Target, a galectin from Oryzias: MAPSMAIQNMSFRLGQSMAIVGTIKPDAANFSVNIGNNDQNIALHLNPRFDAFGERDTIVCNSQQQGMWQQEVRPGGFCFFRGENFKIIIKLTSTGFVVTLPNGSKICFPNRFNSDKYSFFRFDGDVRIKSFEIY

Starting antibody Fv, heavy (HC) and light (LC) variable domains: VH: EVKLDETGGGLVQPGRPMKLSCVASGFDFSKYQMNWVRQSPEKGLEWVAQIQQKNNKYETYYSDSVKGRFTISRDDSKSSVYLQMNNLRAEDMGIYYCTSYENFIFYWGQGTLVTVSA VL: DVVMTQTPLSLPVSLGDQASISCRSSQSLVYPYGKNLVHWYLQKPGQSPKLLIYKASERYSGVPDRFSGSGSGTDFTLKISRVEAEDLGVYFCSQVLYFPPTFGGGTKLEIK

Backbone model:
């Protein structure tokens, strides 16, 4: 599996935004942005799939509770390209996560854990992260 | 020690309702999802319904075979989970287990038998 | 849903034999970055399933060391090195990586 990057000791709170800039590998199969409490409890798994897990050009969102993946959501709006830079903005709102995709469109995923703060972040798969900012 | 004690099974005619109950002990009930799993000779073990814990807003999920007919609920003050089964069918017959998920492992009760007979 | 296919459905043995039971999943159980959350249970007549092996290879407390589990991805195996009378019953695999949890159809271990 491709190397992962994890960040701890930062807080992502209700009302804040997270900006993620990176580069997608030329032969990418998929990558994910993960926001949660720890490795086993992920509140948002944002997973663009170019060609992985039986899916092509599909965004899959989910949560993970004690290692078990929950009900998947496929919000549409895949706008990622192999070999290119991307920017994703994720806002934690009262209705959940609002994700601004590279083309400016937005998708939503509910805050299933009902937490107003998350402090574990992991980036997995065929991506190289250039910058990470919470504001 | 986790303990789960199911009650409420018995004989029921097709189309009639039945309510199952499960009392839990040995863990902090309000922090964990609860499930019903049933077992029949024809389909084996089959997940039926889940109710999430308080922090996950008690969200509920159902297998397609029971959706619209069964309702899972819980009462954290009584450490109990329930399964209201409406419009019972022959294919619903089986042993119903209350289960909890903790530390990557499902814990099982002893089961309660539901018999659906015309 | 992930389909768990168990083989054989029936496994007749003599006491002292080695037994091997296979479980195959309809999709890989290593995504994302896998825990191999596959468990094995034994169900004796009139009892609920009892956990034997969790996370594909870890023996649960009190389970004799003649039981072992292995596998990753789509293929998982339970082995019993020397079958004893108390081992007879129906064995189930299950996966708990993907919602909803799903179960194999069972393997009846019985005296030939």
């Amino acid at each position: 599996m491709a190397p992962s990057m994890a960040i701890q000791n930062m807080s992502f709170r209700l009302g804040q935004s997270m900006a993620i800039v990176g580069t997608i590998k030329p032969d990418a199969a998929n990558f994910s942005v993960n926001i949660g409490n720890n490795d086993q409890n992920i509140a948002l798994h944002l997973n663009p799939r170019f060609d992985a897990f039986g899916e092509r050009d599909t965004i899959v969102c989910n949560s993970q509770q004690q290692g078990m993946w929950q009900q998947e959501v496929r919000p549409g709006g895949f706008c990622f390209f192999r070999g290119e830079n991307f920017k994703i903005i994720i806002k934690l709102t009262s209705t959940g996560f609002v994700v601004t995709l590279p083309n400016g469109s937005k998708i939503c995923f509910p805050n299933r854990f009902n937490s107003d703060k998350y402090s574990f972040f992991r980036f997995d798969g065929d991506v190289r992260i250039k910058s990470f900012e919470i504001y | 020690e986790v303990k789960l004690d199911e009650t409420g099974g018995g004989l029921v005619q097709p189309g009639r309702p039945m309510k199952l109950s499960c009392v839990a002990s040995g863990f902090d009930f309000s922090k964990y999802q609860m499930n019903w799993v049933r077992q029949s000779p024809e389909k084996g073990l089959e997940w039926v319904a889940q109710i999430q814990q308080k922090n996950n807003k008690y969200e509920t999920y159902y297998s397609d075979s029971v959706k619209g007919r069964f309702t899972i609920s819980r009462d954290d003050s009584k450490s109990s989970v329930y399964l209201q089964m409406n419009n019972l069918r022959a294919e619903d017959m089986g042993i119903y287990y209350c289960t909890s998920y903790e530390n990557f492992i499902f814990y099982w009760g002893q089961g309660t038998l539901v018999t659906v007979s015309a | 849903d992930v389909v768990m296919t168990q083989t054989p459905l029936s496994l007749p043995v003599s006491l002292g034999d080695q037994a091997s039971i296979s479980c195959r999943s309809s999709q890989s159980l290593v995504y994302p970055y896998g825990k191999n959350l596959v468990h094995w249970y034994l169900q004796k007549p009139g009892q609920s399933p009892k956990l034997l092996i969790y996370k594909a290879s870890e023996r649960y407390s009190g389970v004799p060391d003649r039981f072992s589990g292995s596998g990753s991805g789509t293929d998982f195996t339970l082995k019993i090195s020397r079958v004893e009378a108390e081992d007879l019953g129906v064995y189930f695999c299950s996966q708990v990586l993907y919602f909803p949890p799903t179960f194999g159809g069972g393997t009846k271990l019985e005296i030939k």

The site centers on the target stretch from Gln65 to Gln70. HC loops hydrogen-bond to Gln65, Gln66 and Gln70, while the CDR-L3 backbone pairs with that of Trp69. CDR-L1 reaches toward the neighboring strands, which carry the polar side chains of His45, Asn47 and Asp124.

Binder residues are marked HC or LC throughout, and unmarked residues belong to the target. Numbering is sequential along each chain and follows no antibody scheme. All structures and binding changes are computational predictions, none confirmed by measurement. Each variant is compared with its parent, the best design at that point.

## Variant 1

With HC F104Y + LC Y31N, the parent is predicted to remain by far the better binder. LC Tyr31 hydrogen-bonds to His45 and Asn47 and rests against Phe53, whereas the shorter asparagine only grazes Trp69. HC Tyr104 keeps the phenylalanine's contacts with Gln40 and Gly67 but loses Gln66. Either loss could contribute.

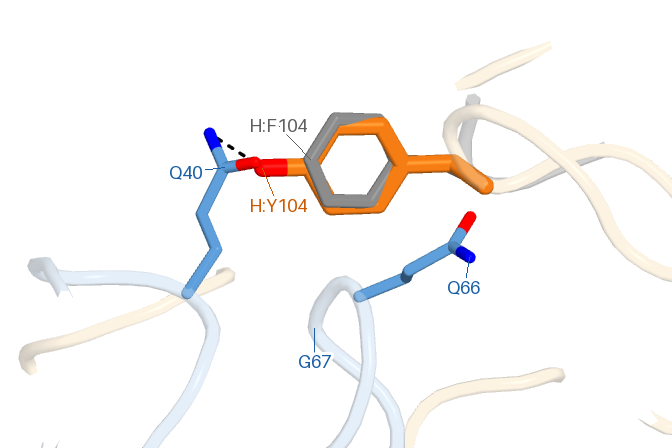
HC F104Y, with the old side chain in gray, the new one in orange, and target Gln40, Gln66 and Gly67 in blue. Here and below, any dashes link polar atoms that lie close in one sampled model; the discussion ignores those that don't recur across predictions.

## Variant 2

The modelled interaction between the target and the HC Y101L + LC L37V variant suffers greatly. In the parent, HC Tyr101 hydrogen-bonds to Gln66 and lies against Met68, and LC Leu37 meets Gly67. The variant cannot be placed reliably, so a cost from the missing hydroxyl and smaller side chains is only an inference.

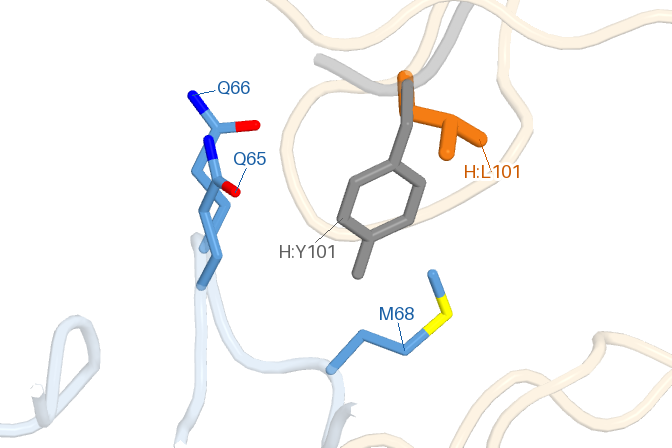
HC Y101L beside target Gln65, Gln66 and Met68.

## Variant 3

The prediction for HC Q52S + LC Y31M is much poorer binding. Serine may be too short for the hydrogen bonds that HC Gln52 makes to Gln65 and Gln70, and methionine lacks the hydroxyl that LC Tyr31 offers His45 and Asn47. The variant's pose is too uncertain to check either idea.

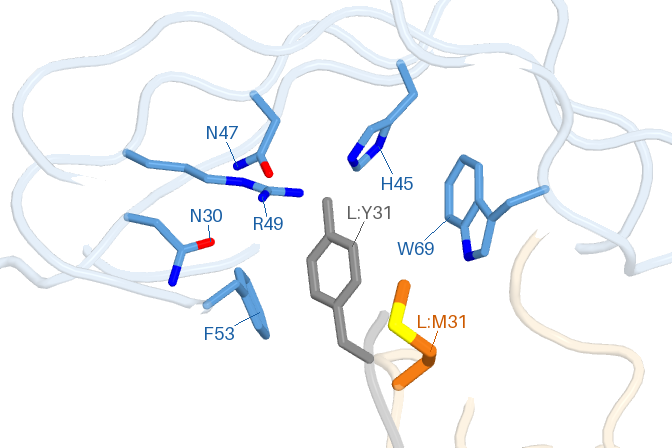
LC Y31M near target His45, Asn47, Arg49, Phe53 and Trp69.

## Variant 4

For this binder, HC Y32F + LC Y33F is expected to hinder binding severely. HC Tyr32 only brushes Gln66, and LC Tyr33 sits against Asp124. Each mutation removes just a hydroxyl, yet no dependable pose emerges. The parent's contacts do not explain so large an effect.

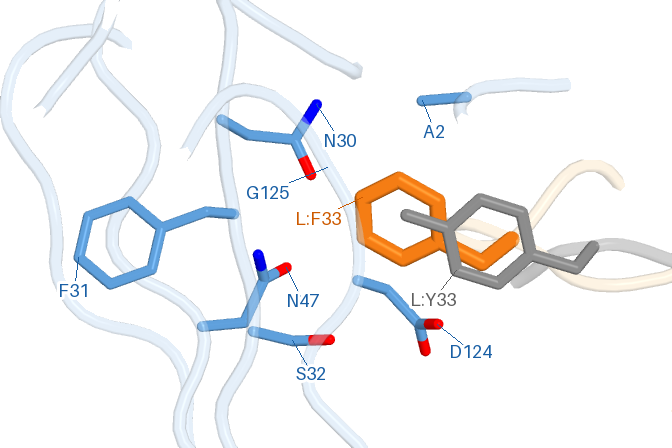
LC Y33F near target Ser32, Asn47 and Asp124.

## Variant 5

After LC Y33L + LC V96Y, the binder shows a large loss in predicted affinity. Leucine replaces the ring that lies against Asp124, and a bulky tyrosine replaces a valine at the edge of Met68. Crowding at LC position 96 is plausible, but the new contacts cannot be established.

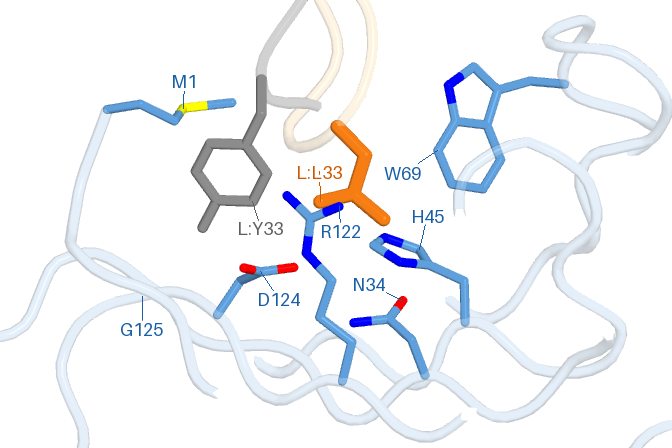
LC Y33L among target His45, Trp69, Arg122 and Asp124.

## Variant 6

Computed binding under LC Y31A + LC Y33L is roughly preserved. LC Ala31 gives up the hydrogen bonds to His45 and Asn47, while LC Leu33 contacts Trp69 and Arg122 in place of Asp124. The pose shifts: LC Pro32 meets His45 and HC Gln33 bonds to Gln66, although other HC bonds to Gln65 and Gln66 disappear.

This rearrangement may offset the loss of LC Tyr31. It also shows that LC Y33L is tolerated in at least one setting. With no gain, the parent is kept.

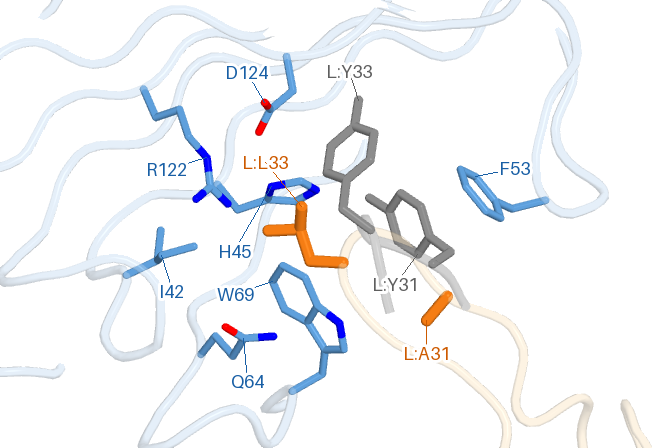
LC Y31A + LC Y33L with target His45, Phe53, Trp69, Arg122 and Asp124.

## Variant 7

If LC Y31H + LC L97Y is introduced, the parent is expected to be much the stronger binder. LC His31 makes no lasting target contact. LC Tyr97 keeps the backbone pairing with Trp69 and adds a hydrogen bond to it, but LC Pro32 loses Trp69 and HC Tyr101 loses its backbone bond to Gln66. The added bond apparently cannot cover these losses.

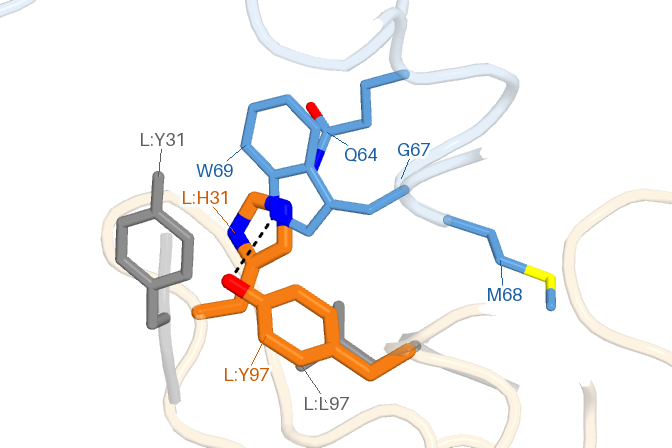
LC Y31H + LC L97Y near target Gln64, Gly67, Met68 and Trp69, with the parent laid onto the new pose.

## Variant 8

The predicted interaction of the HC N103W + HC F106L variant with the target suffers badly. HC Asn103 bonds to Gln66 through its backbone, and HC Phe106 lightly touches Met68. Neither contact depends heavily on a side chain, so the size changes may instead disturb the shape of CDR-H3. No reliable pose is available to confirm this.

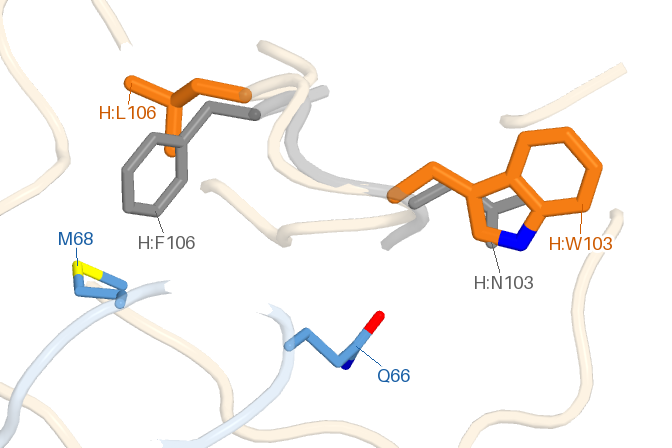
HC N103W + HC F106L laid onto the parent's pose, beside target Gln66 and Met68.

## Variant 9

The computed result for HC Q33N + LC G34F is improved binding. Where glycine had no stable contact, LC Phe34 lies against Asp39, Gln40 and Gln64. HC Asn33 hydrogen-bonds to Gln66, whereas the longer glutamine only skimmed Gln65 and Met68.

The added surface and new bond may outweigh the lost bonds from HC Gln53 to Gln65 and HC Asn103 to Gln66, though their shares cannot be separated. Both mutations are carried forward.

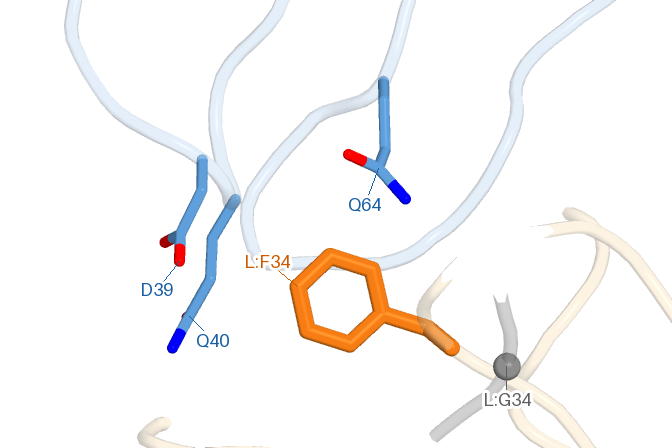
LC G34F with target Asp39, Gln40 and Gln64.

## Variant 10

In this parent, LC Y31Q + LC F99K is predicted to hinder binding greatly. LC Tyr31 now bonds to His45, Asn47 and Arg49 and contacts Phe53 and Trp69, while LC Phe99 covers Met68 and Gln70. Flexible polar side chains probably replace these rings poorly, although the variant's placement is unresolved.

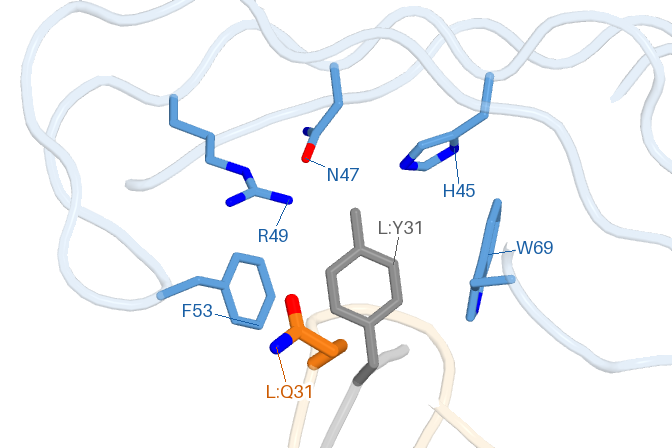
LC Y31Q laid onto the parent's pose, with target His45, Asn47, Arg49, Phe53 and Trp69.

## Variant 11

After HC Q52L + LC P101I, modelled affinity falls below the parent's. Leucine cannot keep the glutamine's hydrogen bond to Gln65, and HC Tyr101 loses its bond to the Gln66 backbone. LC Ile101 touches Met68 as faintly as proline did, but removing proline could alter CDR-L3 geometry.

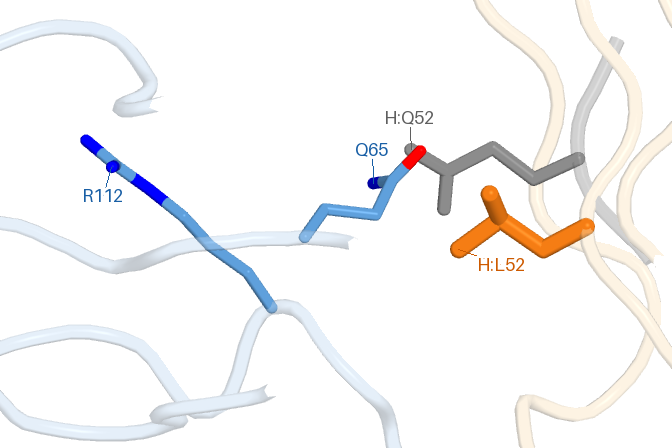
HC Q52L beside target Gln65 and Arg112.

## Variant 12

Predicted binding under HC E59S + LC L97A is improved. LC Ala97 gives up leucine's packing against Trp69 but retains the backbone pairing. The LC Pro32 backbone now bonds to Trp69, and LC Tyr33 gains bonds to target Ser32 and Asn34, suggesting that the smaller side chain lets CDR-L1 settle.

HC Ser59 removes a negative charge while staying marginal to Asn114, and may also contribute. Both mutations pass into the parent.

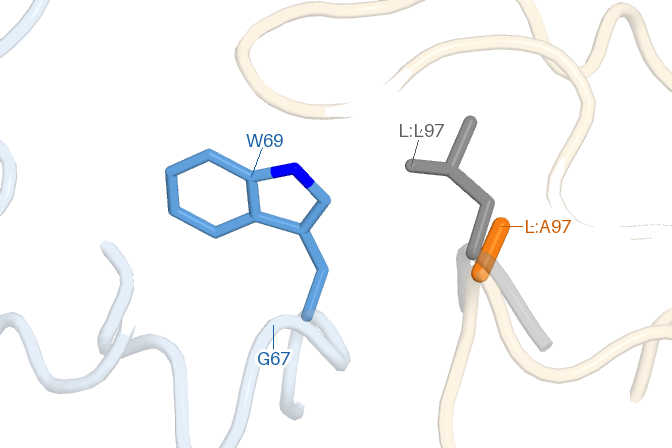
LC L97A beside target Gly67 and Trp69.

## Variant 13

With LC F34S + LC A97Y, the parent is expected to stay the better binder. LC Ser34 loses the ring's contacts with Asp39, Gln40, Gln64 and Gly67. LC Tyr97 packs against and hydrogen-bonds to Trp69, but the recently gained bonds of LC Pro32 and LC Tyr33 vanish. This fits a preference for a small residue at LC position 97 without isolating it.

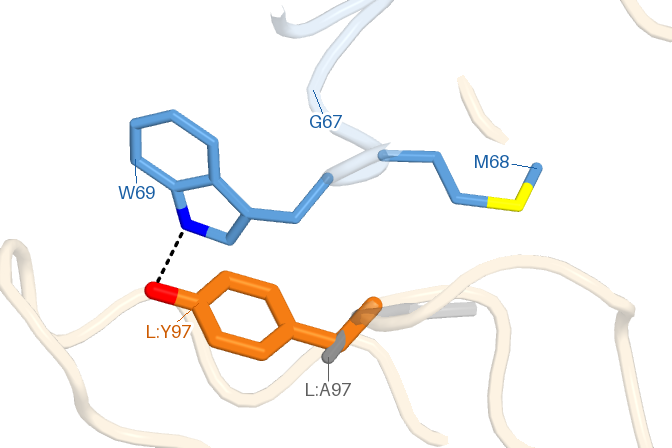
LC A97Y with target Gly67, Met68 and Trp69.

## Variant 14

The computed interaction between the target and the HC F104Y + LC Y33M variant suffers heavily. LC Tyr33 bonds to target Ser32, Asn34, His45 and Asp124, with its ring against Trp69 and Arg122. Methionine makes only glancing contacts, and LC Phe34 also loses Asp39 and Gln40. HC Tyr104 keeps Gln40 and adds Gly67, so the lost LC network is the likelier cause.

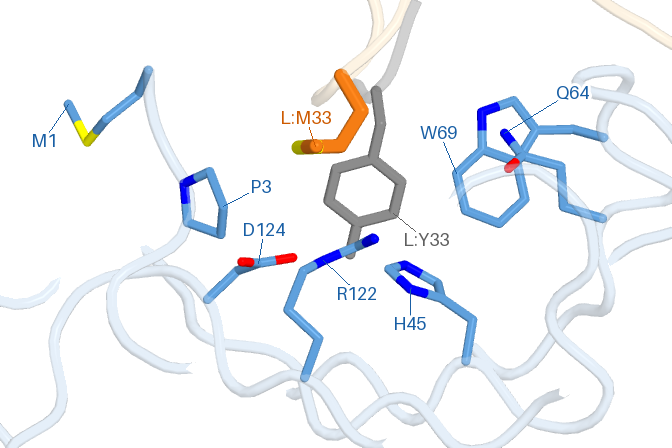
LC Y33M among target Met1, His45, Trp69, Arg122 and Asp124.

## Variant 15

The prediction for HC Q52L + LC V30L is improved binding. HC Leu52 again forfeits the Gln65 bond, and LC position 30 has no persistent target contact before or after. Elsewhere, HC Asn56 gains a bond to the Phe113 backbone and HC Lys57 forms a salt bridge with Asp116.

The benefit may therefore be indirect, through loop positioning. HC Q52L also appears in the unfavorable variant 11, so the partner mutation or the background seems to matter. Both mutations are retained.

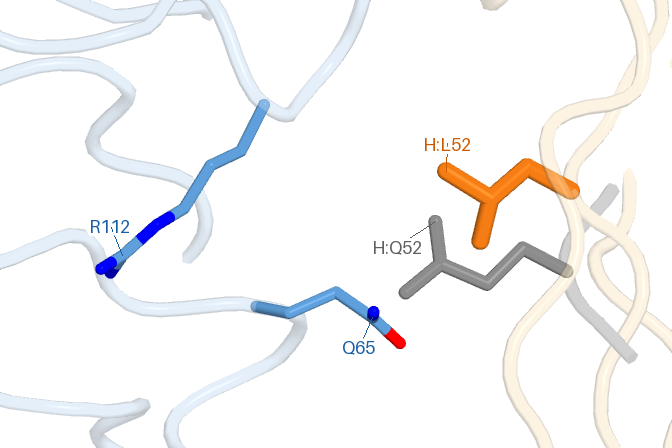
HC Q52L with target Gln65 and Arg112.

## Variant 16

For this binder, LC Y31Q + LC P101I hinders predicted binding. LC Gln31 bonds to Trp69 but abandons His45, Asn47, Arg49 and Phe53, and neighboring LC Tyr33 loses its bonds to Asn34 and His45. LC Ile101 also loosens the contact that proline now makes with Met68. Both mutations may carry a cost.

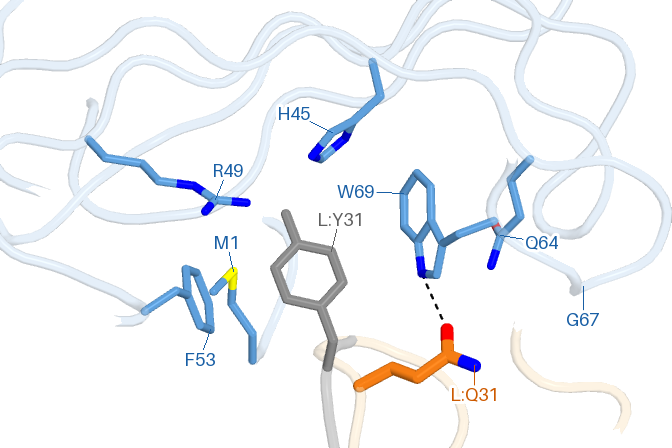
LC Y31Q near target His45, Arg49, Phe53 and Trp69.

## Variant 17

After HC L52R + LC Y31R, the binder shows a large drop in computed affinity. HC Arg52 contacts Gln65 and bonds to Gln70, but HC Gln50 and HC Tyr61 lose their bonds to Gln65 and Arg112, respectively. LC Arg31 trades the tyrosine's hydrogen bonds for a salt bridge with Glu72 and sits close to Arg49. Like-charge repulsion and the lost bonds plausibly outweigh the gains.

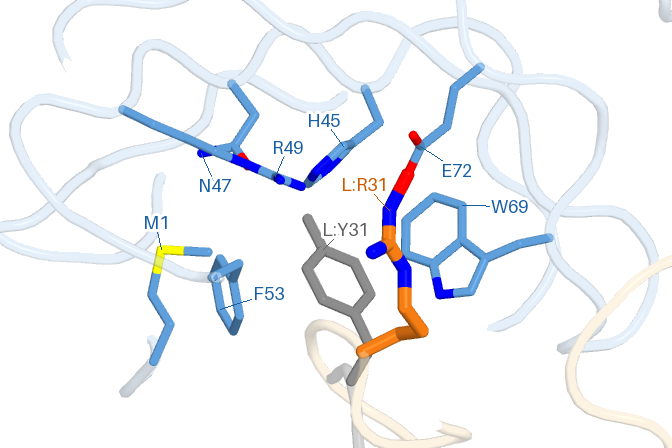
LC Y31R with target His45, Asn47, Arg49, Trp69 and Glu72.

## Final design and site preferences

The best design is variant 15: VH: EVKLDETGGGLVQPGRPMKLSCVASGFDFSKYNMNWVRQSPEKGLEWVAQILQKNNKYSTYYSDSVKGRFTISRDDSKSSVYLQMNNLRAEDMGIYYCTSYENFIFYWGQGTLVTVSA VL: DVVMTQTPLSLPVSLGDQASISCRSSQSLLYPYFKNLVHWYLQKPGQSPKLLIYKASERYSGVPDRFSGSGSGTDFTLKISRVEAEDLGVYFCSQVAYFPPTFGGGTKLEIK

It carries HC Q33N + HC Q52L + HC E59S and LC V30L + LC G34F + LC L97A. Its interface is modelled with confidence, and it is predicted to bind far better than the starting Fv.

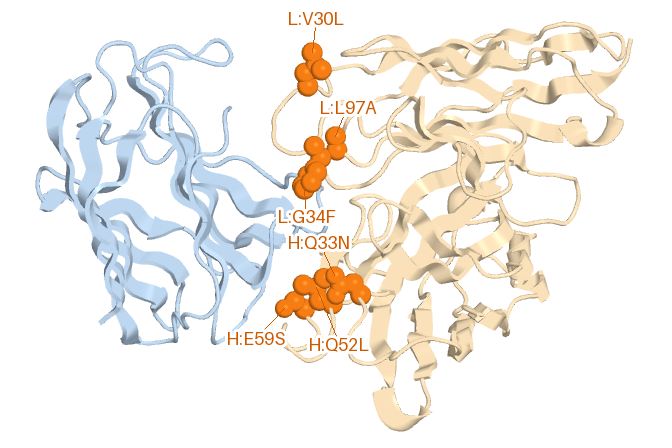
The final complex, with the target in pale blue, the binder in pale orange and the mutated side chains as orange spheres.

Because mutations come in pairs, preferences at single positions are inferences. The predictions favor an aromatic CDR-L1. Tyrosines at LC positions 31 and 33 offer hydroxyls to the polar strand residues around His45 and rings to Trp69, while LC Phe34 covers Asp39, Gln40 and Gln64. In CDR-L3, they favor backbone pairing with Trp69, a small side chain at LC position 97, and LC Val96, LC Phe99 and LC Pro101 against Met68.

On the heavy chain, the favored arrangement holds Gln66 with HC Asn33 and HC Tyr101, Gln65 with HC Gln50, and Gln40 with HC Asn103 and HC Phe104. Polar side chains at HC positions 56, 57, 59 and 61 engage the target loop from Arg112 to Asp116, including a positive charge for Asp116.

The predictions argue against added bulk at LC positions 96 and 97, a positive charge near Arg49, and the tested changes to CDR-H3. They also discourage replacing either CDR-L1 tyrosine: every such variant falls behind its parent except LC Y31A + LC Y33L, which only draws level in a shifted pose.